Client: The target is a thioesterase from Bacteroidota, an enzyme of the kind that cuts thioester bonds; the chain shown may be one domain of it. The binder is a minibinder of 83 residues.

Target sequence: METKPRTFYTIRFNDCDPFGHLNNSRYIDYFLNAREDHLKEHYSIDLKEWAAKGIGFVVSRHEVQYIRAVSYNDTVCIQSALVGYGDNYLEVEMQMYDKDGQNLKAVLLSKFTQINLHTGKKDNLTPELEEFARQVLTPRTV

Starting binder sequence: HLLLFDDFSDYLSVITEPVDDKIVYVAARKDEQGRWHIFVGVDGEPLLSYLSESGKKPSLDELRREFDRFLREYLEERRRRRQ

Folding the sequences together gives this model.
């Protein structure tokens, strides 16, 4: 099972400032979209299907390091890995690289808390999600 | 909601955590003289700014400590106002 999936994205005009650089706030959107794609493509985890079962997630913390700018129409490579979990949370570490997968542009470490979508309250990880976490857990770098 | 730091920049570090409808944050950024400053605040405006412990780029552990301290103070103040 792949523990560090990667996907490629093109930086879009609407996400950039007038100088053509990706807005700092929009980096997180690219990271989170990549994690969703990685879950679906590599683990057969569809967040829409989980939401239909009342299983949701909210961000509890983001830690972002902006290392180098990326520009409109650049291709970026985004890698993600599960690097921690507990009773009601997951921690995901993500890197944004250039198109060759070599030059680091940004790093995100995010903590997500599981919630019951019917009640809006915190909920313990489901047995399925705990098993998934145990199988793909990877040492963090930050 | 993090538009305060939405200019392009190199070597910017930010920690955020939502609390109800607010975003609590800490950020570390280098000034024009190469000294590193820490900013803490809620949503768009910094409430405090000060030099990093070393005057150099703060470690992630230093930034986490500053964030957790400010977050605790913010949560305590919110509790007092609810009394």

How does the starting design sit?

Consultant: Structures and outcomes here are all computed: the labels reflect predicted interface quality, and no experiment stands behind them. In the model, an N-terminal loop, a strand and a helix of the binder meet the target. In the loop, binder D6 bonds to target S25 and F8 rests against H21 and A69. Binder strand residues L12, V14 and T16 pair backbone to backbone with target Y66, V64 and H62, while I15 lies against R61 and E63 and P18 against S60. Charges pair up too: binder E17 and D68 with target R61, and binder R64 with target E63. On the binder's helix, L60 touches V142 and F67 covers R61.

Client: Trial 1 is D6S+D68E, one swap in the loop and one on the helix. How does it fare?

Consultant: The pair is predicted to be strongly damaging, so the starting design stands. D6 bonds to S25 and touches N23, whereas S6 holds nothing steadily. E68 keeps the salt bridge with R61, as its unchanged charge would suggest. The contacts of D7 with N24 and F8 with H21 also go. The losses gather in the loop, but two swaps made together can't be separated here.

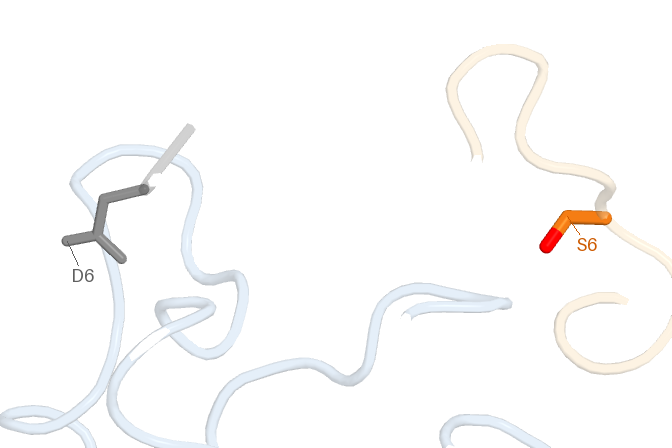
Close-up of D6S, with the old side chain gray and the new one orange; no target residue (these are blue in the close-ups) is near enough to be drawn. Each close-up shows one of several predicted models, with close polar atoms joined by dashes; the text counts only contacts that most of the models share.

Client: Trial 2 is F8P+R64V, again loop plus helix. Does the starting design take it?

Consultant: No, this pair is expected to reduce affinity greatly. The model no longer settles on a reliable placement, so no new contacts can be read. Before the swaps, F8 lies against H21 and A69, and R64 forms a salt bridge with E63. Valine has no charge to offer E63, which may be part of the trouble, though the proline could matter as much.

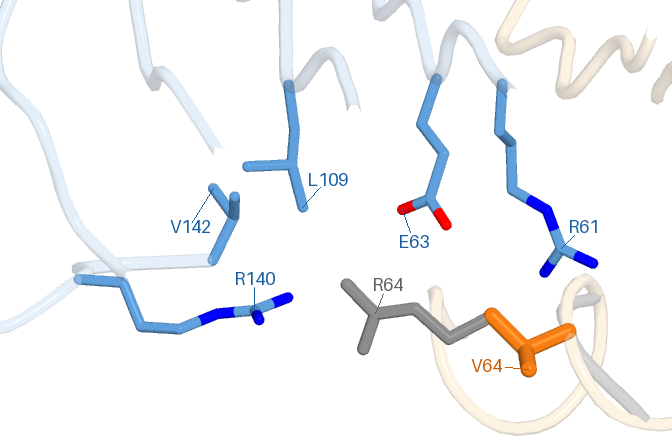
Close-up of R64V, with target residues R61, E63, L109, R140 and V142.

Client: Trial 3 is L60M, a single helix swap between two greasy side chains. What changes?

Consultant: It is expected to enhance affinity, and L60M is carried forward as the best design so far. L60 touches target V142; M60 rests on Q65 instead. Methionine is longer and more flexible than leucine, which may help it settle there. F8 loses its contact with H21, evidently without spoiling the prediction.

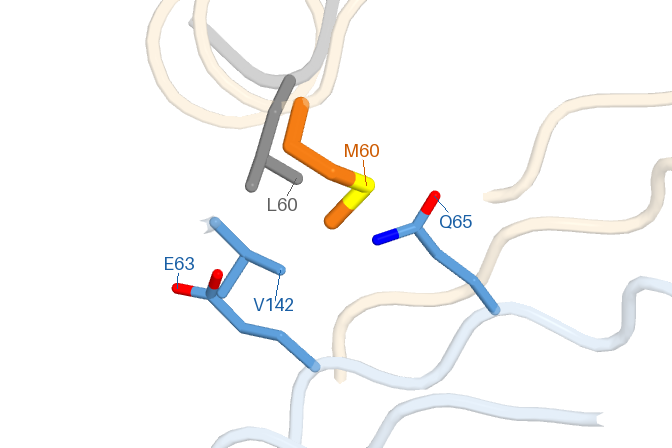
Close-up of L60M, with target residues E63, Q65 and V142.

Client: Trial 4 is T16A, in the middle of the binder's strand, now with M60 in place. Is the threonine needed?

Consultant: It seems to be: the swap is predicted to be severely damaging, and the best design so far keeps T16. Yet A16 still pairs with H62 through the backbone, just as T16 does. Elsewhere F8 regains H21 and F5 loses its backbone bond to N24. Alanine is smaller and lacks the hydroxyl, but the listed contacts don't show why that costs so much.

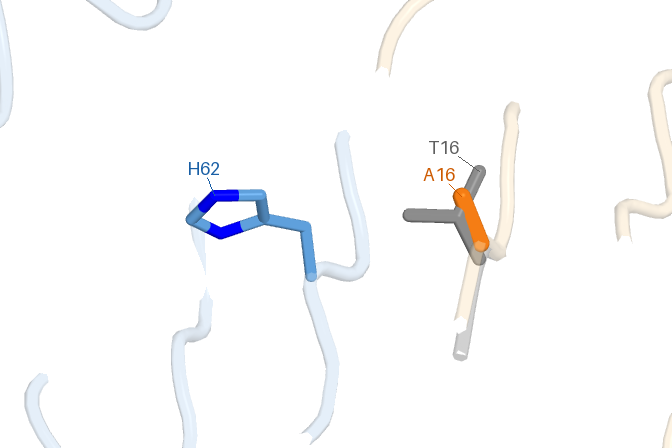
Close-up of T16A, with target residue H62.

Client: Trial 5 is D6E, which lengthens the loop's acid and keeps its charge. What does that do?

Consultant: It is predicted to be tolerated, with no real change, so D6 stays. In the best design so far, D6 only grazes target N23 and N24, and E6 holds nothing steadily. F5 also gives up its backbone bond to N24. With so little resting on this side chain now, there is probably little to lose by changing it.

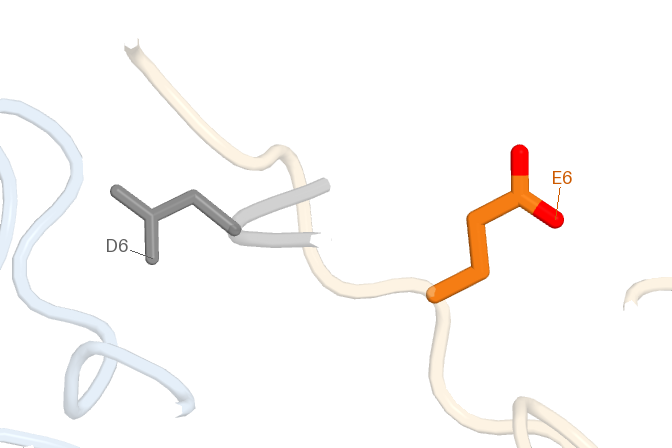
Close-up of D6E; no target residue is near enough to be drawn.

Client: Trial 6 is M60F, putting an aromatic ring on the helix where M60 meets Q65. Better or worse?

Consultant: Much worse: it is expected to reduce affinity sharply, and M60 stays. Oddly, F60 touches more of the target than M60 does, reaching E63, Q65 and V142, and Y11 gains I67. F5 loses N24, but that same loss is tolerated with D6E. The ring may simply be too bulky and rigid for this spot, an inference the contact list can't confirm.

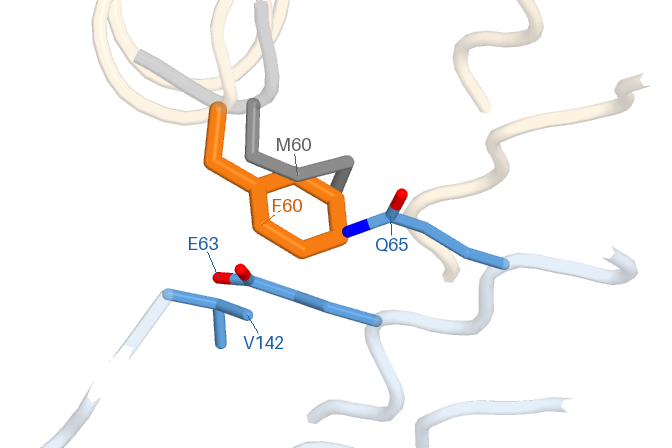
Close-up of M60F, with target residues E63, Q65 and V142.

Client: Trial 7 is F8Y+D68E. One adds a hydroxyl to the loop's aromatic ring, the other lengthens a helix acid. Does the pair hold up?

Consultant: It is predicted to be tolerated, about level with the best design so far, which is left unchanged. F8 lies against target R68 and A69, while Y8 just brushes I67. E68 holds the salt bridge with R61, as D68 does. New contacts from D10 to I67 and from Y11 to N24 and Y66 appear as F5 loses N24. Both swaps keep the general character of the side chain, which may be why little changes.

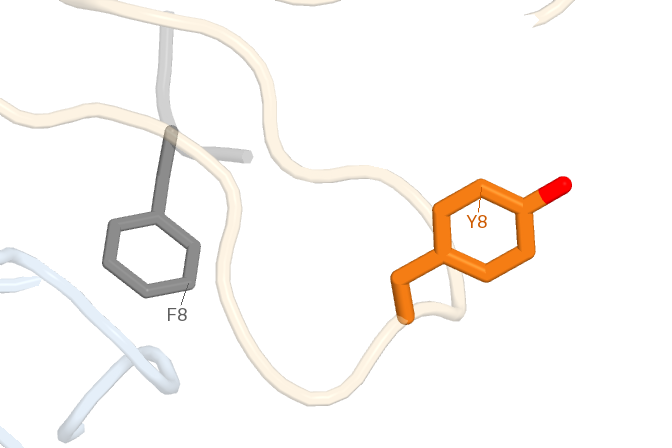
Close-up of F8Y; no target residue is near enough to be drawn.

Client: Trial 8 is I15K, trading a greasy strand residue for a positive one beside target R61 and E63. Could E63 welcome it?

Consultant: The prediction says otherwise: the swap is heavily damaging, and I15 stays. I15 rests against both R61 and E63, but with K15 the model finds no dependable placement. Lysine gives up the greasy surface and brings a positive charge near R61, which probably outweighs any attraction to E63.

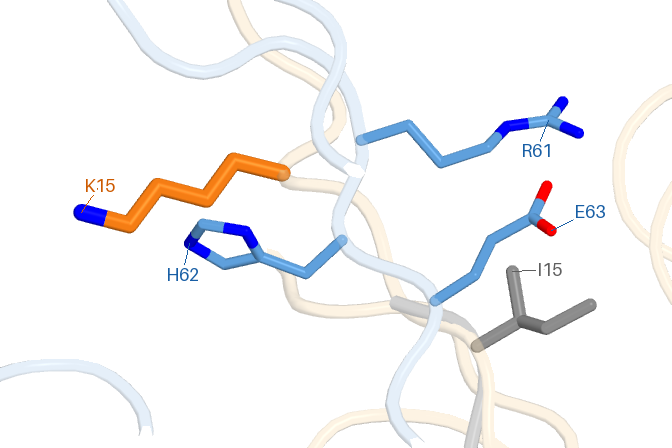
Close-up of I15K, with target residues R61, H62 and E63.

Client: Trial 9 is D6Q, back in the loop, this time removing the charge. Does that matter?

Consultant: Hardly: it is predicted to be tolerated, and D6 remains. Where D6 only skims N23 and N24, Q6 bonds to N23 and rests against it. The polar amide suits a polar asparagine, yet the extra contact brings no predicted gain. Taken with D6E, this suggests that the side chain here has modest influence in this design.

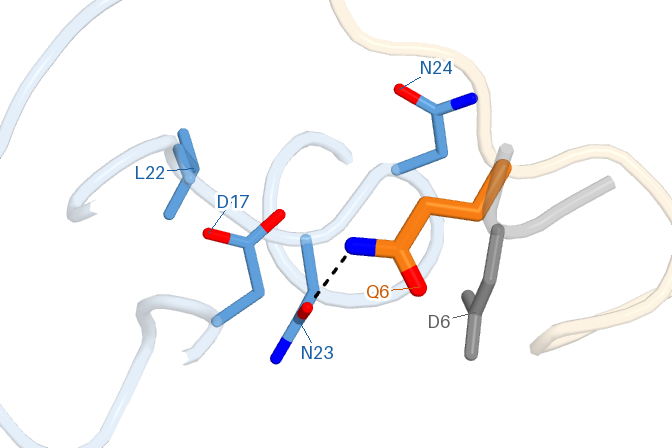
Close-up of D6Q, with target residues D17, L22, N23 and N24.

Client: Trial 10 is F67Y, which adds one hydroxyl to the helix ring over target R61. Is that a small change?

Consultant: Small in chemistry, large in prediction: it is expected to reduce affinity greatly, so F67 stays. Y67 still covers R61 as F67 does, and the only listed loss is F5's bond to N24, which other trials tolerate. The added polar group may be unwelcome at this position, but the contacts don't settle it.

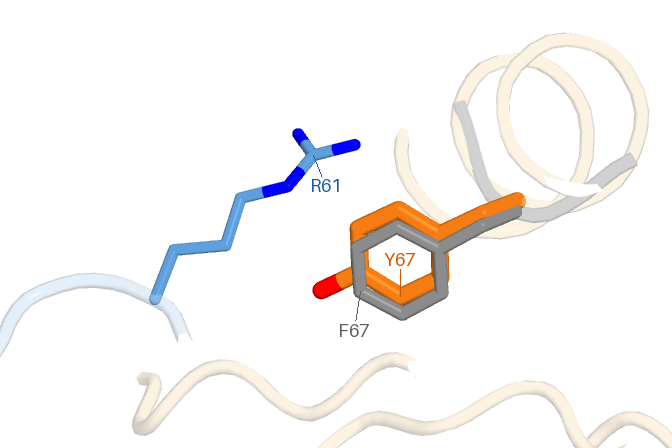
Close-up of F67Y, with target residue R61.

Client: Trial 11 is L12N+S59T. The first puts a polar side chain on the strand beside target Y66; the second sits in a loop away from the target. What happens?

Consultant: Together they are predicted to be advantageous, and both are carried forward with L60M. N12 keeps the backbone pairing with Y66 but gives up L12's side-chain contact with it. Neither S59 nor T59 touches the target steadily, and F5 loses N24. Nothing in the contacts explains the gain, and neither swap can claim it alone.

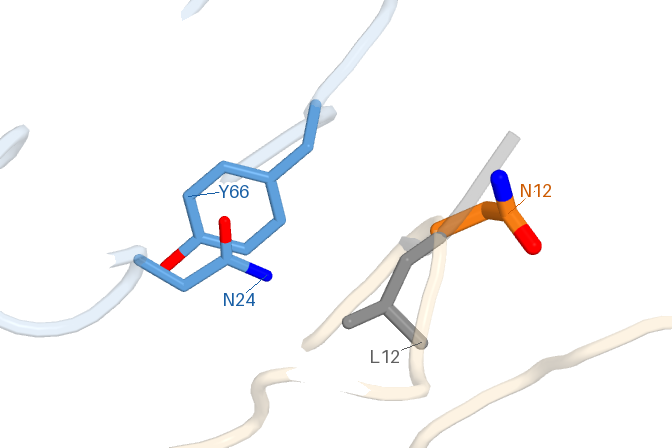
Close-up of L12N, with target residues N24 and Y66.

Client: Trial 12 is F8A+P18R, made on that new best design so far. One strips the loop's ring; the other puts a long positive side chain at the strand's end. Do they help?

Consultant: They are expected to reduce affinity, so F8 and P18 stay. F8 now bonds to N24 through its backbone, and A8 only grazes that residue. P18 rests against S60, while R18 pairs with it backbone to backbone. L4 gains I28, but I15 loses R61, D68 loses its salt bridge there, and binder R64 ends up near R61, like charge to like. An extra positive charge in this area may be unhelpful, though F8A clouds the reading.

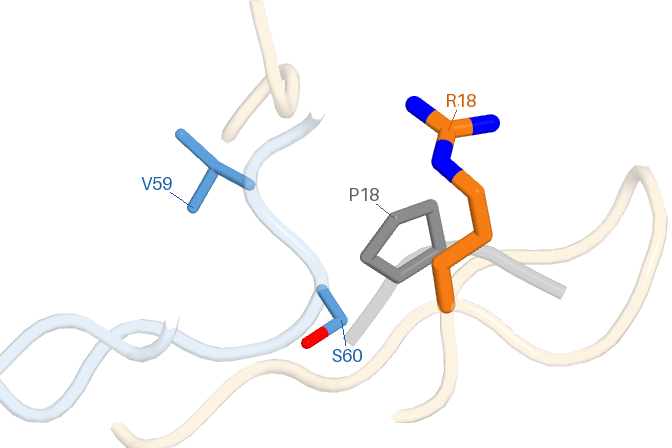
Close-up of P18R, with target residues V59 and S60.

Client: Trial 13 is F8Q, changing the loop ring alone, to a polar amide. Does F8 matter by itself?

Consultant: It appears to, since the swap is predicted to be damaging and F8 is kept. F8's backbone bond to N24 disappears, and Q8 merely skirts D17. Glutamine lacks the greasy ring, which may be what the spot prefers; F8Y, which keeps a ring, is tolerated alongside D68E.

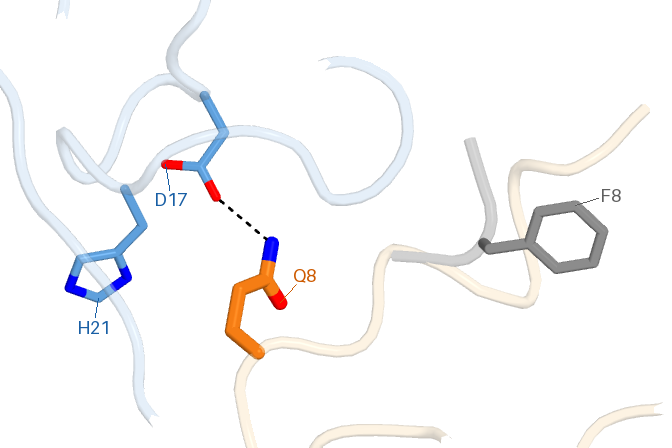
Close-up of F8Q, with target residues D17 and H21.

Client: Trial 14 is L4Q+T16A. L4 is a loop residue with no steady contact, and T16 sits mid-strand. Does the newer background soften the alanine?

Consultant: Not in this pairing, which is predicted to be severely damaging; the best design so far is unchanged. Q4 touches nothing steadily, just like L4, and A16 retains the backbone pairing with H62. L2 even gains a contact with H62. The contacts leave the drop unexplained, and L4Q's share is unknown.

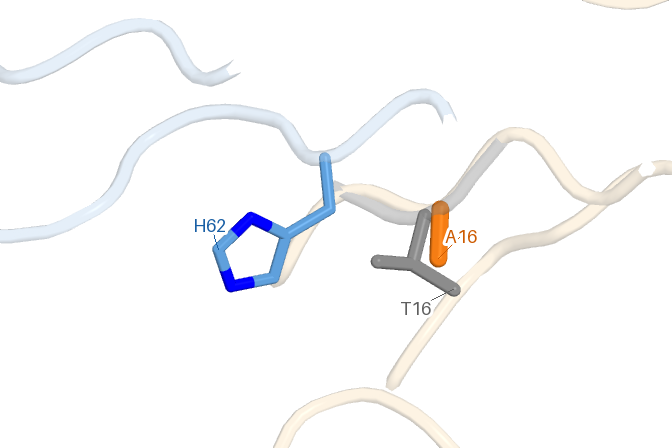
Close-up of T16A, here made alongside L4Q, with target residue H62.

Client: Trial 15 is S9D, an acid in the loop near target N24. Does the charge find a use?

Consultant: It finds contacts but no clear benefit: the swap is predicted to be tolerated, and S9 stays. S9 only brushes N24, whereas D9's side chain bonds to N24's backbone. F5 also gains S25 and I28. An acid can readily accept such a bond, but the gain may be too slight to shift the prediction.

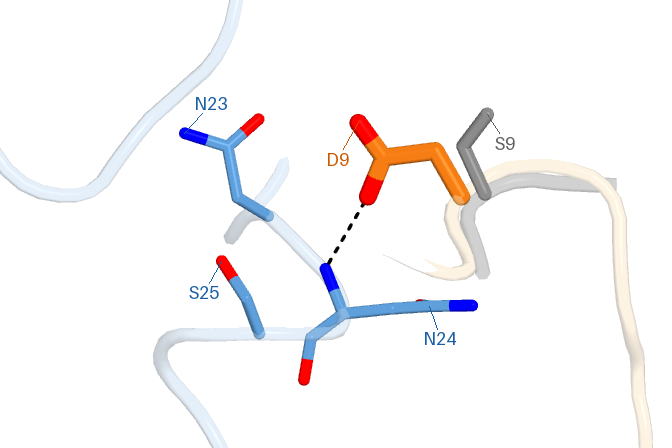
Close-up of S9D, with target residues N23, N24 and S25.

Client: Trial 16 is T16A by itself, on the same best design so far. What does it show without L4Q?

Consultant: It is again expected to reduce affinity greatly, so T16 stays and the loss no longer needs L4Q to account for it. The backbone pairing with H62 survives once more, but the binder's modelled position shifts. Losing threonine's size and hydroxyl may unsettle the fit, although the contacts show no direct cause.

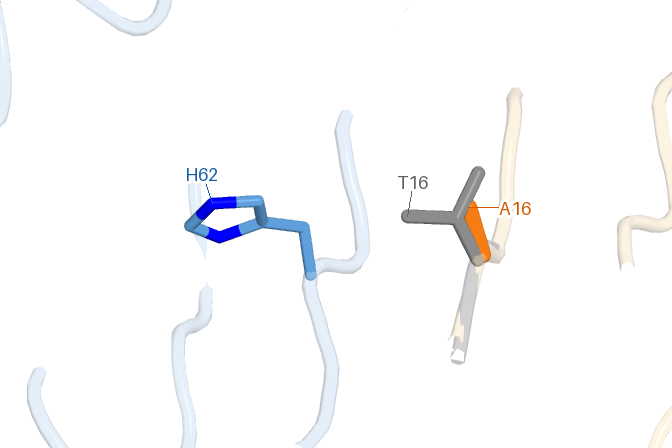
Close-up of T16A made alone, with target residue H62.

Client: Trial 17 is S9D+P18R, joining the loop acid to the arginine at the strand's end. How do they do together?

Consultant: The pair is predicted to be damaging, and neither swap is kept. D9 bonds to N24 through both backbone and side chain, and F5 gains S25 and I28, while L3 gains H62. R18 trades P18's contact with S60 for a backbone pairing, and I15 again loses R61. Since S9D alone is tolerated, suspicion falls on P18R, perhaps for its added positive charge near R61.

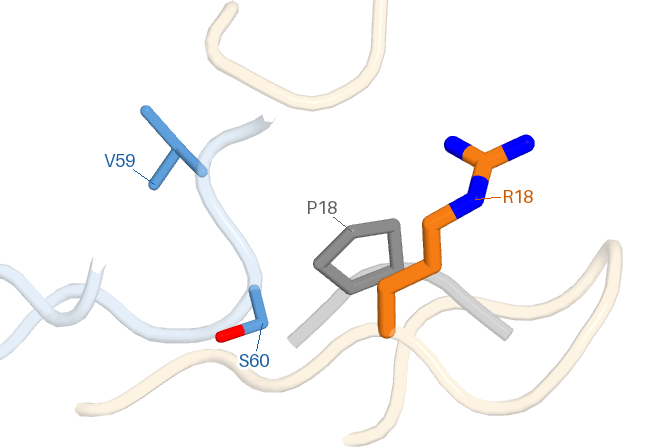
Close-up of P18R, here made alongside S9D, with target residues V59 and S60.

Client: Trial 18 is L2N+P18R, the same arginine with a polar swap near the N-terminus. Does this partner change the picture?

Consultant: No, affinity is still expected to be reduced, and the best design so far stands. L2 has no steady contact, and N2 only grazes I28, D29 and H62. R18 pairs with S60 as before, and I15 loses R61 once more. F5 gains I28 and H62, and N24's backbone bond passes from F8 to S9. The pattern fits a poor match for arginine at 18, but that swap is never isolated.

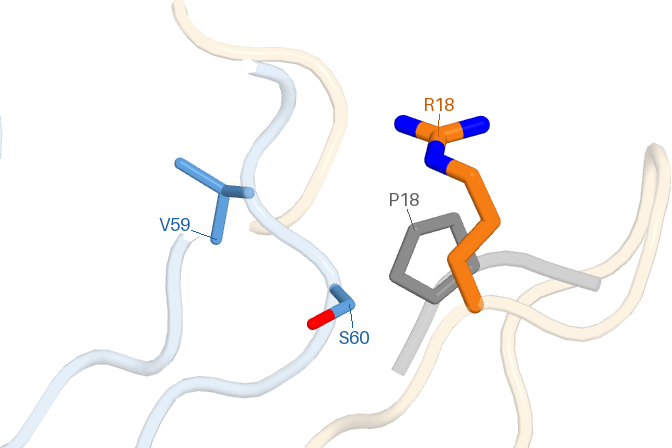
Close-up of P18R, here made alongside L2N, with target residues V59 and S60.

Client: Which design comes out ahead overall?

Consultant: The one carrying L60M+L12N+S59T, which is predicted to improve on the start.

Final binder sequence: HLLLFDDFSDYNSVITEPVDDKIVYVAARKDEQGRWHIFVGVDGEPLLSYLSESGKKPTMDELRREFDRFLREYLEERRRRRQ

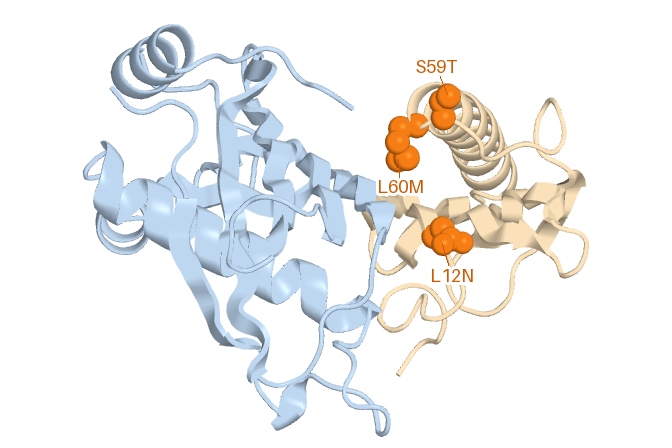
The whole final complex, target pale blue and binder pale orange, with the side chains that differ from the start as orange spheres.

Client: So what does this target want from a binder?

Consultant: The predictions favor a strand that pairs with target H62, V64 and Y66, using binder T16, V14 and N12. Threonine at 16 looks important, since alanine fails each time even with the pairing intact. Position 15 wants a greasy side chain against R61 and E63, not lysine. Target R61 also draws acids, at binder 17 and 68, and glutamate at 68 keeps that bridge. Target E63 calls for a positive partner, which R64 supplies, though the evidence against valine there comes from a paired trial.

On the helix, position 67 favors phenylalanine over tyrosine, and position 60 favors flexible methionine over leucine or a bulky ring. In the loop, position 8 seems to prefer an aromatic side chain, while 6 and 9 are more forgiving: glutamate or glutamine at 6, and aspartate at 9, change little. Proline at 18 is the safer choice, as arginine does poorly with every partner tried. Asparagine at 12 and threonine at 59 are best kept together, because their separate effects are unknown. Above all, more contacts don't guarantee a better prediction, as M60F shows.